# Binding a methyltransferase type 11 domain-containing protein

The target was a methyltransferase type 11 domain-containing protein, possibly a single domain of it.

Target sequence: MSHDLETYWNRYGEGVKDEEPAEPLTFGWTQYDAHGPGEELLEQPDRTLELGFGRGRNVAYLARKGVRATGVDISGVQCERARERYGHVPGARFEQGEVCQYLTAAADDDEERFDAIYSVWGALWFTDPERLLPLVRQCLAPRGVLAFSNAPAVPGSYGVQGMYGAGFKGRRLWIYRWAYTPEDWTEILQRHGFVDVDARVLEAPDPENVGTLIVQARAPH

Starting minibinder sequence: MLSIEEIEKKIKEVFKELKKEGKLKDDDIIDEDGFLYRKKPSKLIVEAELKLLKKGANVVLYPPIR

Modelled complex:
Amino acid sequence: MSHDLETYWNRYGEGVKDEEPAEPLTFGWTQYDAHGPGEELLEQPDRTLELGFGRGRNVAYLARKGVRATGVDISGVQCERARERYGHVPGARFEQGEVCQYLTAAADDDEERFDAIYSVWGALWFTDPERLLPLVRQCLAPRGVLAFSNAPAVPGSYGVQGMYGAGFKGRRLWIYRWAYTPEDWTEILQRHGFVDVDARVLEAPDPENVGTLIVQARAPH
Amino acid sequence: MLSIEEIEKKIKEVFKELKKEGKLKDDDIIDEDGFLYRKKPSKLIVEAELKLLKKGANVVLYPPIR
């Protein structure tokens, strides 16, 4: 399972345009411009961690606003590009790693507590929540925020799923993806000790396009 | 669980069905291997995934954007 994740995301990174603004102007949770909430879901954190930062824009955006912003991504390709693009931004850190391994190491270090941990179409929904959520809980400060977004579950298609890449040269690759309704995410998060859970699907601006699952929750006191 | 080959066959069947139903748009591109993709994430991909589920394939086609 995990031996394909880095290869999958490296090939994805090689296939996407490597164009991002030097100075990201927005923080978003959906695939649509100027749509939905912004960084306010993180509630003005001092230290953040992004799980699966991709091109690095959200980490850079927060760092430019004075946040100590770290991102972890399994792709060496993406990590190298993000460091080249944004490594000069004070407070921005880009680490290569598998998220559960990263969080395990961070949980052993009291100085690595985060005020917010988030994932924007990133590593969270590509990681088994039964493994990930306890680690996130351990790494959040008291009342710290967990927030994430990804595609809504397809009705009738819940739990772990195979996601197959198209257009890859050679042997096709696949990874696992986890999909749940807002109601199921609420139950899952509550079972792992999170409180104040708000899970919903935000419709796309164009009704023919896919909406966005947006989830926010807090570690307890 | 279905083999990768069986899953790919079902994906191609679903895209062919969608084409026969007249649901493919100008933005829809079928690559050299017969897979459909689109510049923006339309609900057509959700319909494709529902057809796959009915064929016994609990898989998704929607690539992440980040």

Every structure and outcome described here was predicted by computation, and none was measured in an assay.

## The binder's tail and central strand

The first step, L53I/P64L, was predicted to be harmless, and the starting design remained the parent sequence. In the binder's tail, P64 had rested against target W9, F126 and M163, with a backbone hydrogen bond to Y12, whereas leucine only grazed Q31 and W121. In the second helix, I53 likewise loosened the hold on target G156 and S157. These losses did not explain the unchanged result.

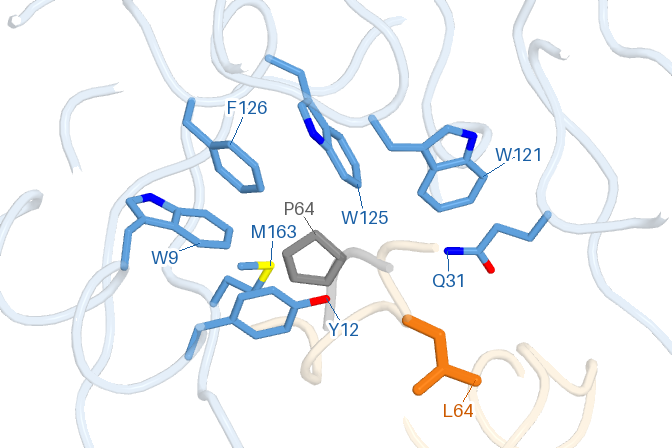
P64L near target W9, Y12, F126 and M163, with the old side chain gray, the new one orange and target residues blue. These views use one predicted model apiece and draw its polar contacts as dashes; some don't hold up in repeat predictions, and the text doesn't count them.

I7Y/E8W/D33S also left predicted binding about level and was not kept. Binder E8, in the first helix, and D33, in a loop, both lost salt bridges to target R172. However, Y7 now met target W174 and W8 met F168, so aromatic packing may have made up for the lost charge pairs.

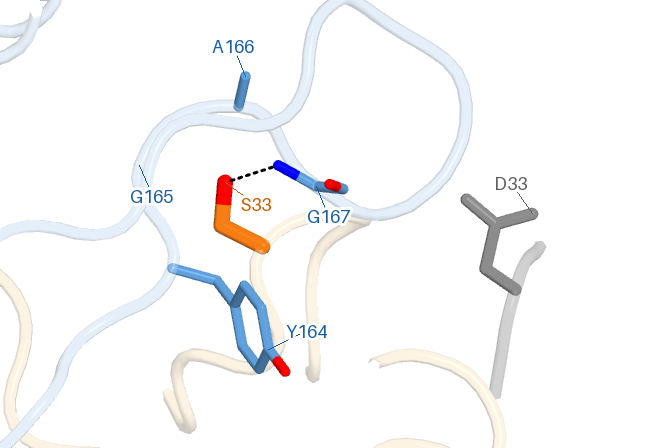
D33S beside target Y164, G165, A166 and G167, with the old binder laid onto the new pose.

F35K/I65P was predicted to be harmless, leaving the parent sequence in place. On the binder's central strand, position 35 kept its contact with target A166 and traded R172 for Y164, while P65 in the tail added W121 to the existing Q31 contact. Lysine's hydrocarbon stem could apparently stand in for the ring in this pose.

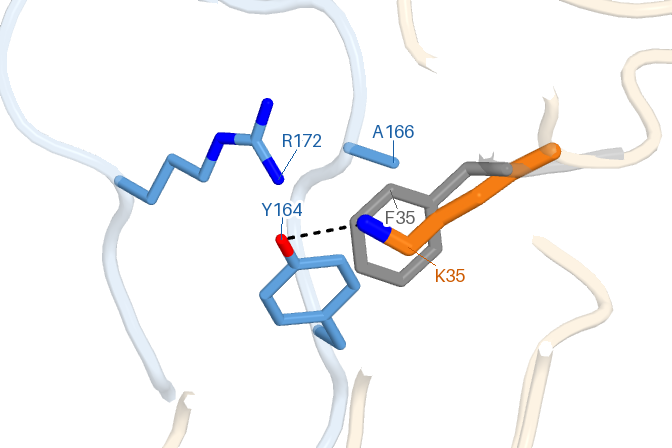
F35K with target Y164, A166 and R172.

The next step, I11V/V60S, was predicted to be helpful and supplied a new parent sequence. Serine gave up valine's packing on target M163, kept the backbone hydrogen bond to G162, and added a hydrogen bond to R177. A hydroxyl plausibly suited the neighboring arginine better than a methyl group did. Neither residue at binder position 11 made steady contact, though an indirect contribution remained possible.

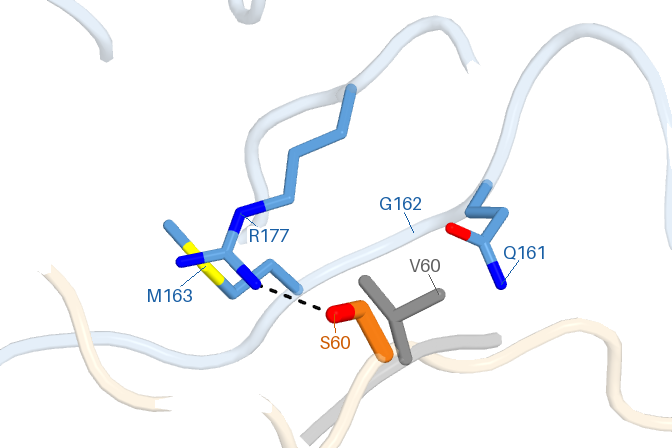
V60S with target Q161, G162, M163 and R177.

## The two helices

For E8D/R38I/E49Q the prediction was helpful, and all three substitutions were carried forward. The shorter D8 retained the salt bridge to target R172 and the contact with F168, and formed a hydrogen bond to Y164. Binder I38 had no steady target contact, and Q49 stayed against target V154 but lost a hydrogen bond to Q161. Binder F35 now lay against target Y8 and Y12. Better placement of the carboxylate was a plausible, though unisolated, cause.

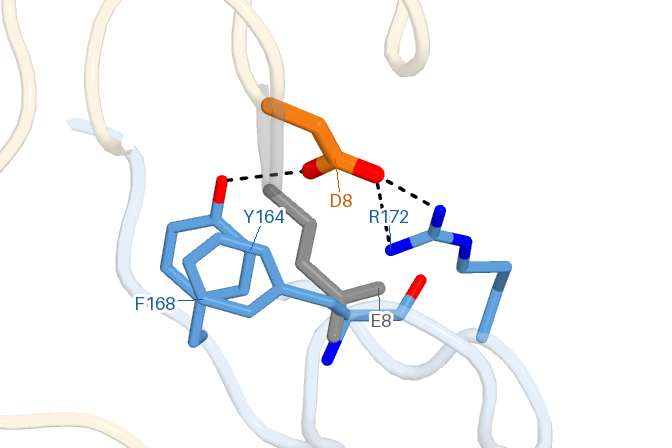
E8D with target Y164, F168 and R172.

D31V/L50M, predicted to be helpful, joined the parent sequence. In the second helix, the longer, flexible methionine reached target P155 as well as V154, extending a nonpolar contact. Binder D31, on the first strand, had only brushed target G167 and F168, and valine made no lasting contact. Wider packing may have accounted for the gain.

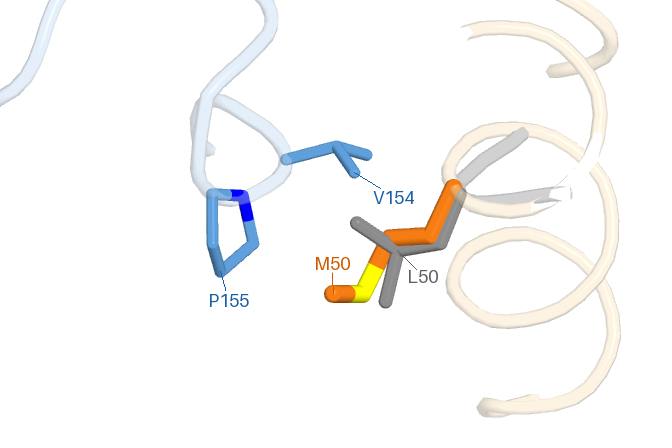
L50M against target V154 and P155.

I7L/K51R was predicted to be harmful and was discarded. Leucine touched target W174 as isoleucine had, and binder position 51 had no steady partner before or after. Nearby, binder D8 lost contact with target F168, and V11 lost the packing it had by then acquired on Y164 and F168. Altered side-chain branching may have shifted the first helix.

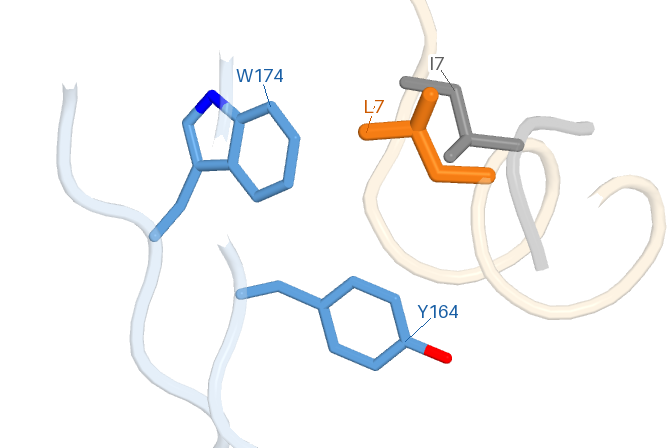
I7L beside target Y164 and W174.

I4N/L44D was predicted to be helpful and was adopted. Near the start of the first helix, asparagine stayed against target R172 and replaced packing on W174 with a hydrogen bond, suggesting that a small polar group fitted this edge. Binder position 44 made no steady contact in either form, although neighboring K43 gained one with target V210.

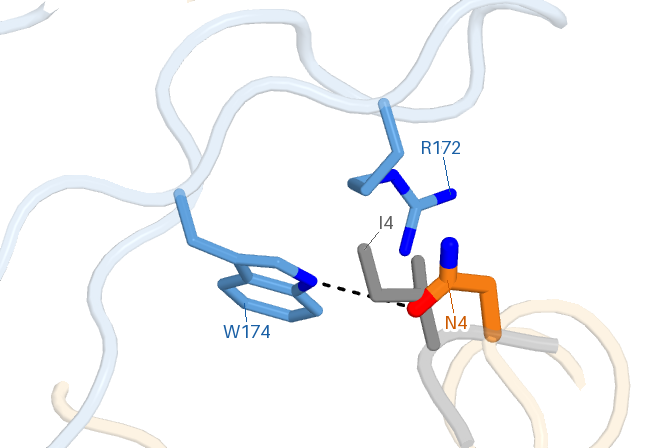
I4N with target R172 and W174.

## Around the target's Y164 and F168

The prediction for D8I/L53R was severely harmful, so the parent sequence stood. Binder I8 still touched target Y164 but lost the hydrogen bond to it, the R172 salt bridge and the F168 contact. Binder V11 also left both rings. R53 gained a hydrogen bond to the backbone of target G156 while losing S157. Stripping position 8 of its polar partners, with no new packing in return, probably contributed.

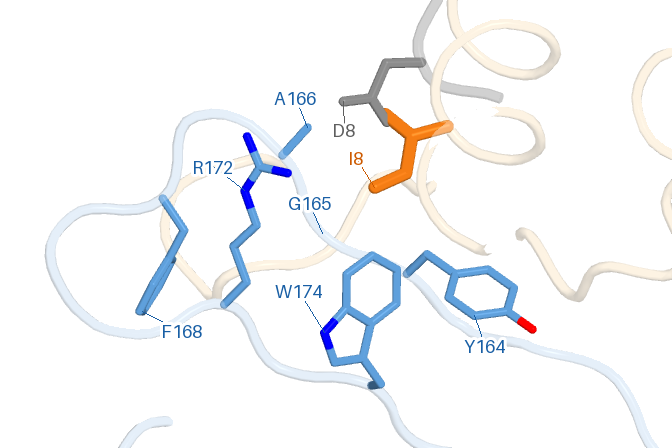
D8I among target Y164, F168, R172 and W174.

D8A/V11F was set aside as harmful in the prediction. Alanine could form neither of aspartate's polar interactions and touched only target F168. The bulkier F11 also retained F168 but lost Y164, and binder N4 lost its hydrogen bond to W174. Either the missing carboxylate or crowding by the new ring could have been responsible.

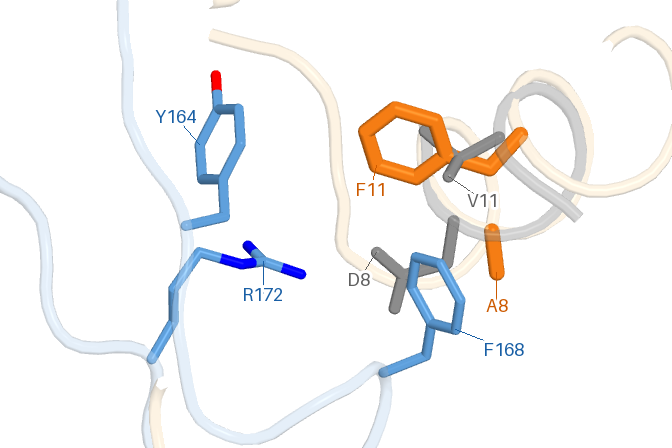
D8A and V11F with target Y164, F168 and R172.

I7K/L36F was predicted to be very harmful and was not retained. K7 still lay against target W174. On the central strand, L36 had fitted against target Y164, G167 and F168, but phenylalanine kept only Y164. Binder D8 and V11 lost F168 too, suggesting that the larger ring, or the new charge at position 7, disturbed the whole cluster.

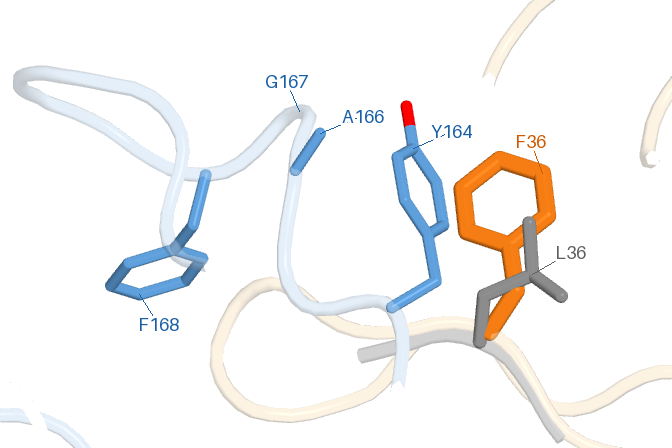
L36F beside target Y164, G167 and F168.

F35V/L36H, also predicted to be very harmful, was dropped. Binder F35 had lain against the target helix bearing Y8, R11 and Y12, whereas valine touched Y164 instead. The more polar H36 made only glancing contact with Y164, and D8 and V11 again lost F168. Since lysine had been tolerated at position 35 earlier, the loss probably reflected either L36H or a role F35 had gained since.

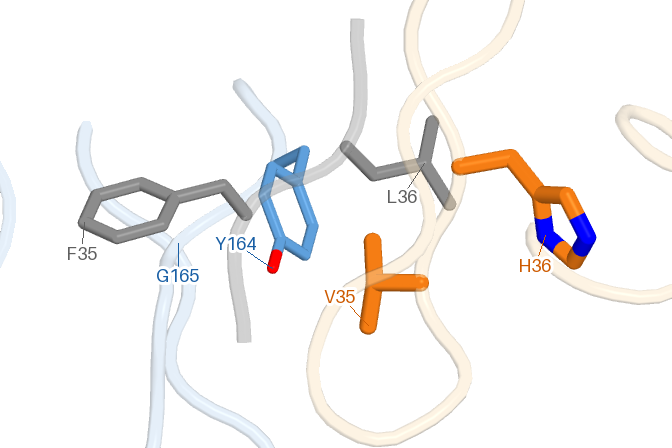
F35V and L36H near target Y164 and G165, with the old binder laid onto the new pose.

## The target's P152–S157 loop and the interface margins

L53S/Y62F was predicted to be harmless and did not displace the parent sequence. In the tail, F62 lost tyrosine's hydrogen bond to the backbone of target P152 but preserved packing on W125, A151, V154 and V210. S53 exchanged packing for a hydrogen bond to the backbone of target G156. The ring at position 62 thus seemed more important than its hydroxyl, although new bonds elsewhere may have compensated.

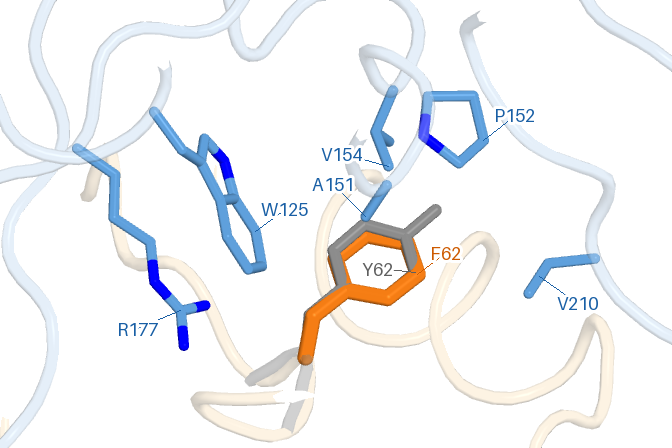
Y62F among target W125, A151, P152, V154 and V210.

G34K/M50E/L53M gave a harmful prediction and was rejected. In a binder loop, G34 had formed backbone hydrogen bonds with target A166 and G167, which vanished as lysine settled against R11. E50 only skimmed target V154 and P155, while M53 preserved leucine's contacts. Losing glycine's backbone freedom and placing a charge by a nonpolar patch were both plausible costs.

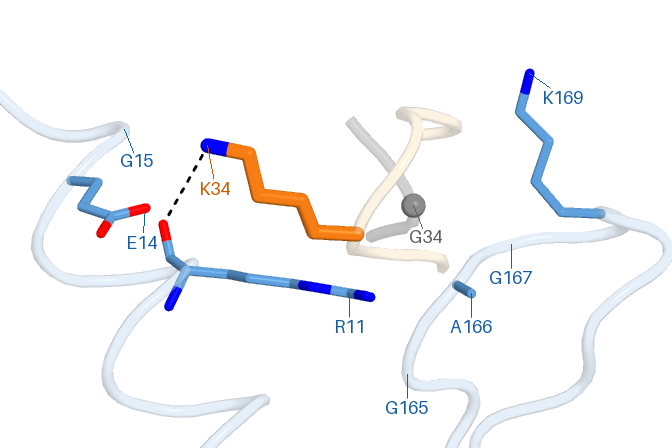
G34K near target R11, A166 and G167.

Although conservative, D8E/M50Q was predicted to be harmful, and the parent sequence stayed. E8 kept the polar interactions with target Y164 and R172 but lost F168, and binder V11 left both rings. Q50 touched target V154 and hydrogen-bonded to the backbone of P155 instead of packing against it. Together with the earlier E8D step, this hinted that the acid's length mattered, though the glutamine could have shared the blame.

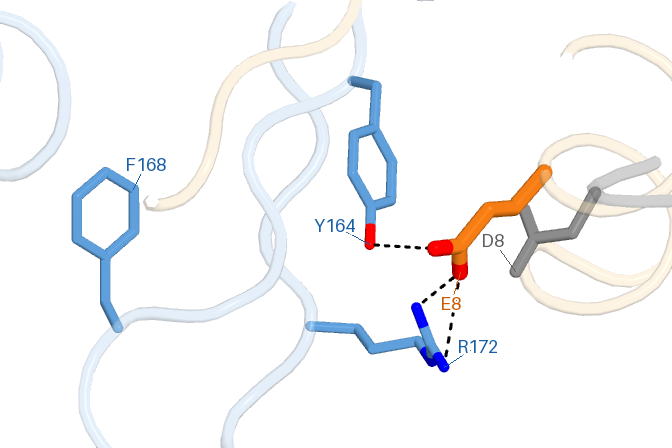
D8E with target Y164, F168 and R172.

N4Y/K12N was predicted to be strongly harmful and was not carried forward. Binder Y4 lay against target R172 and W174 without asparagine's hydrogen bond, and the shorter N12 lost lysine's contact with F168. Binder G34 and L36 also lost their hold on target G167, suggesting that the disturbance spread beyond the first helix.

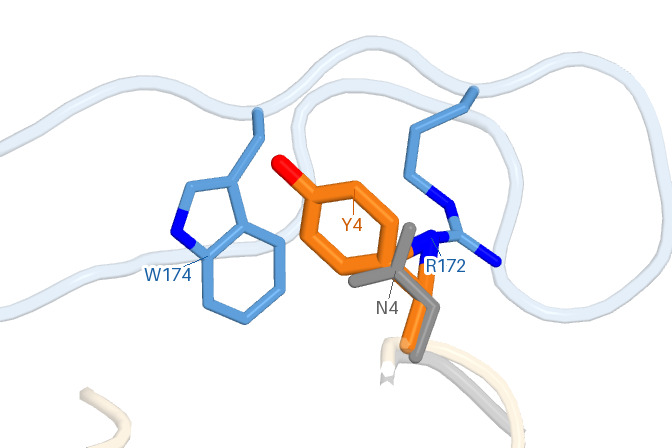
N4Y with target R172 and W174.

## What the predictions favored

The best design was the one reached with I4N/L44D, which also carried E8D/I11V/D31V/R38I/E49Q/L50M/V60S. It was predicted to bind far better than the starting design, with a confidently modelled interface.

Final sequence: MLSNEEIDKKVKEVFKELKKEGKLKDDDIIVEDGFLYIKKPSKDIVEAQMKLLKKGANVSLYPPIR

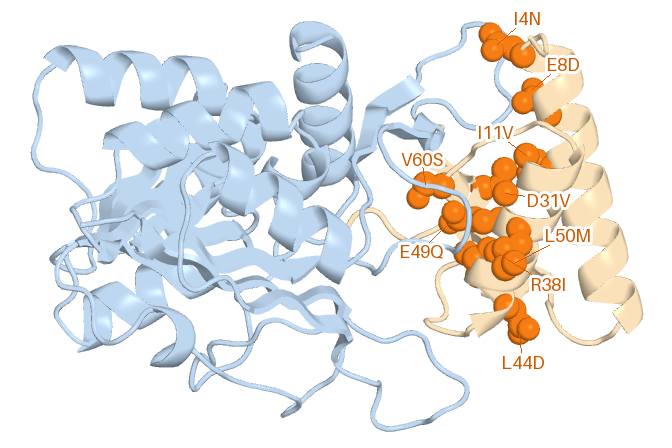
The whole final complex, with the target pale blue, the binder pale orange and side chains that differ from the start as orange spheres.

Because substitutions came in groups, each preference was an inference. The predictions favored a close fit around target Y164, F168, R172 and W174: a small amide at binder position 4, isoleucine at 7, a short acid at 8, a compact nonpolar residue at 11, lysine at 12 and leucine at 36. Glycine at 34 allowed backbone pairing with target A166 and G167, and phenylalanine at 35 covered Y8 and Y12.

Elsewhere they favored methionine at binder position 50 against target P155, a small hydroxyl at 60 facing R177, and an aromatic ring at 62. Positions 53, 64 and 65 tolerated some change. The substitutions to avoid, in the best design's setting, were rings at 4, 11 or 36, a side chain at 34, polar residues at 50, and above all those that loosened the packing around target Y164 and F168.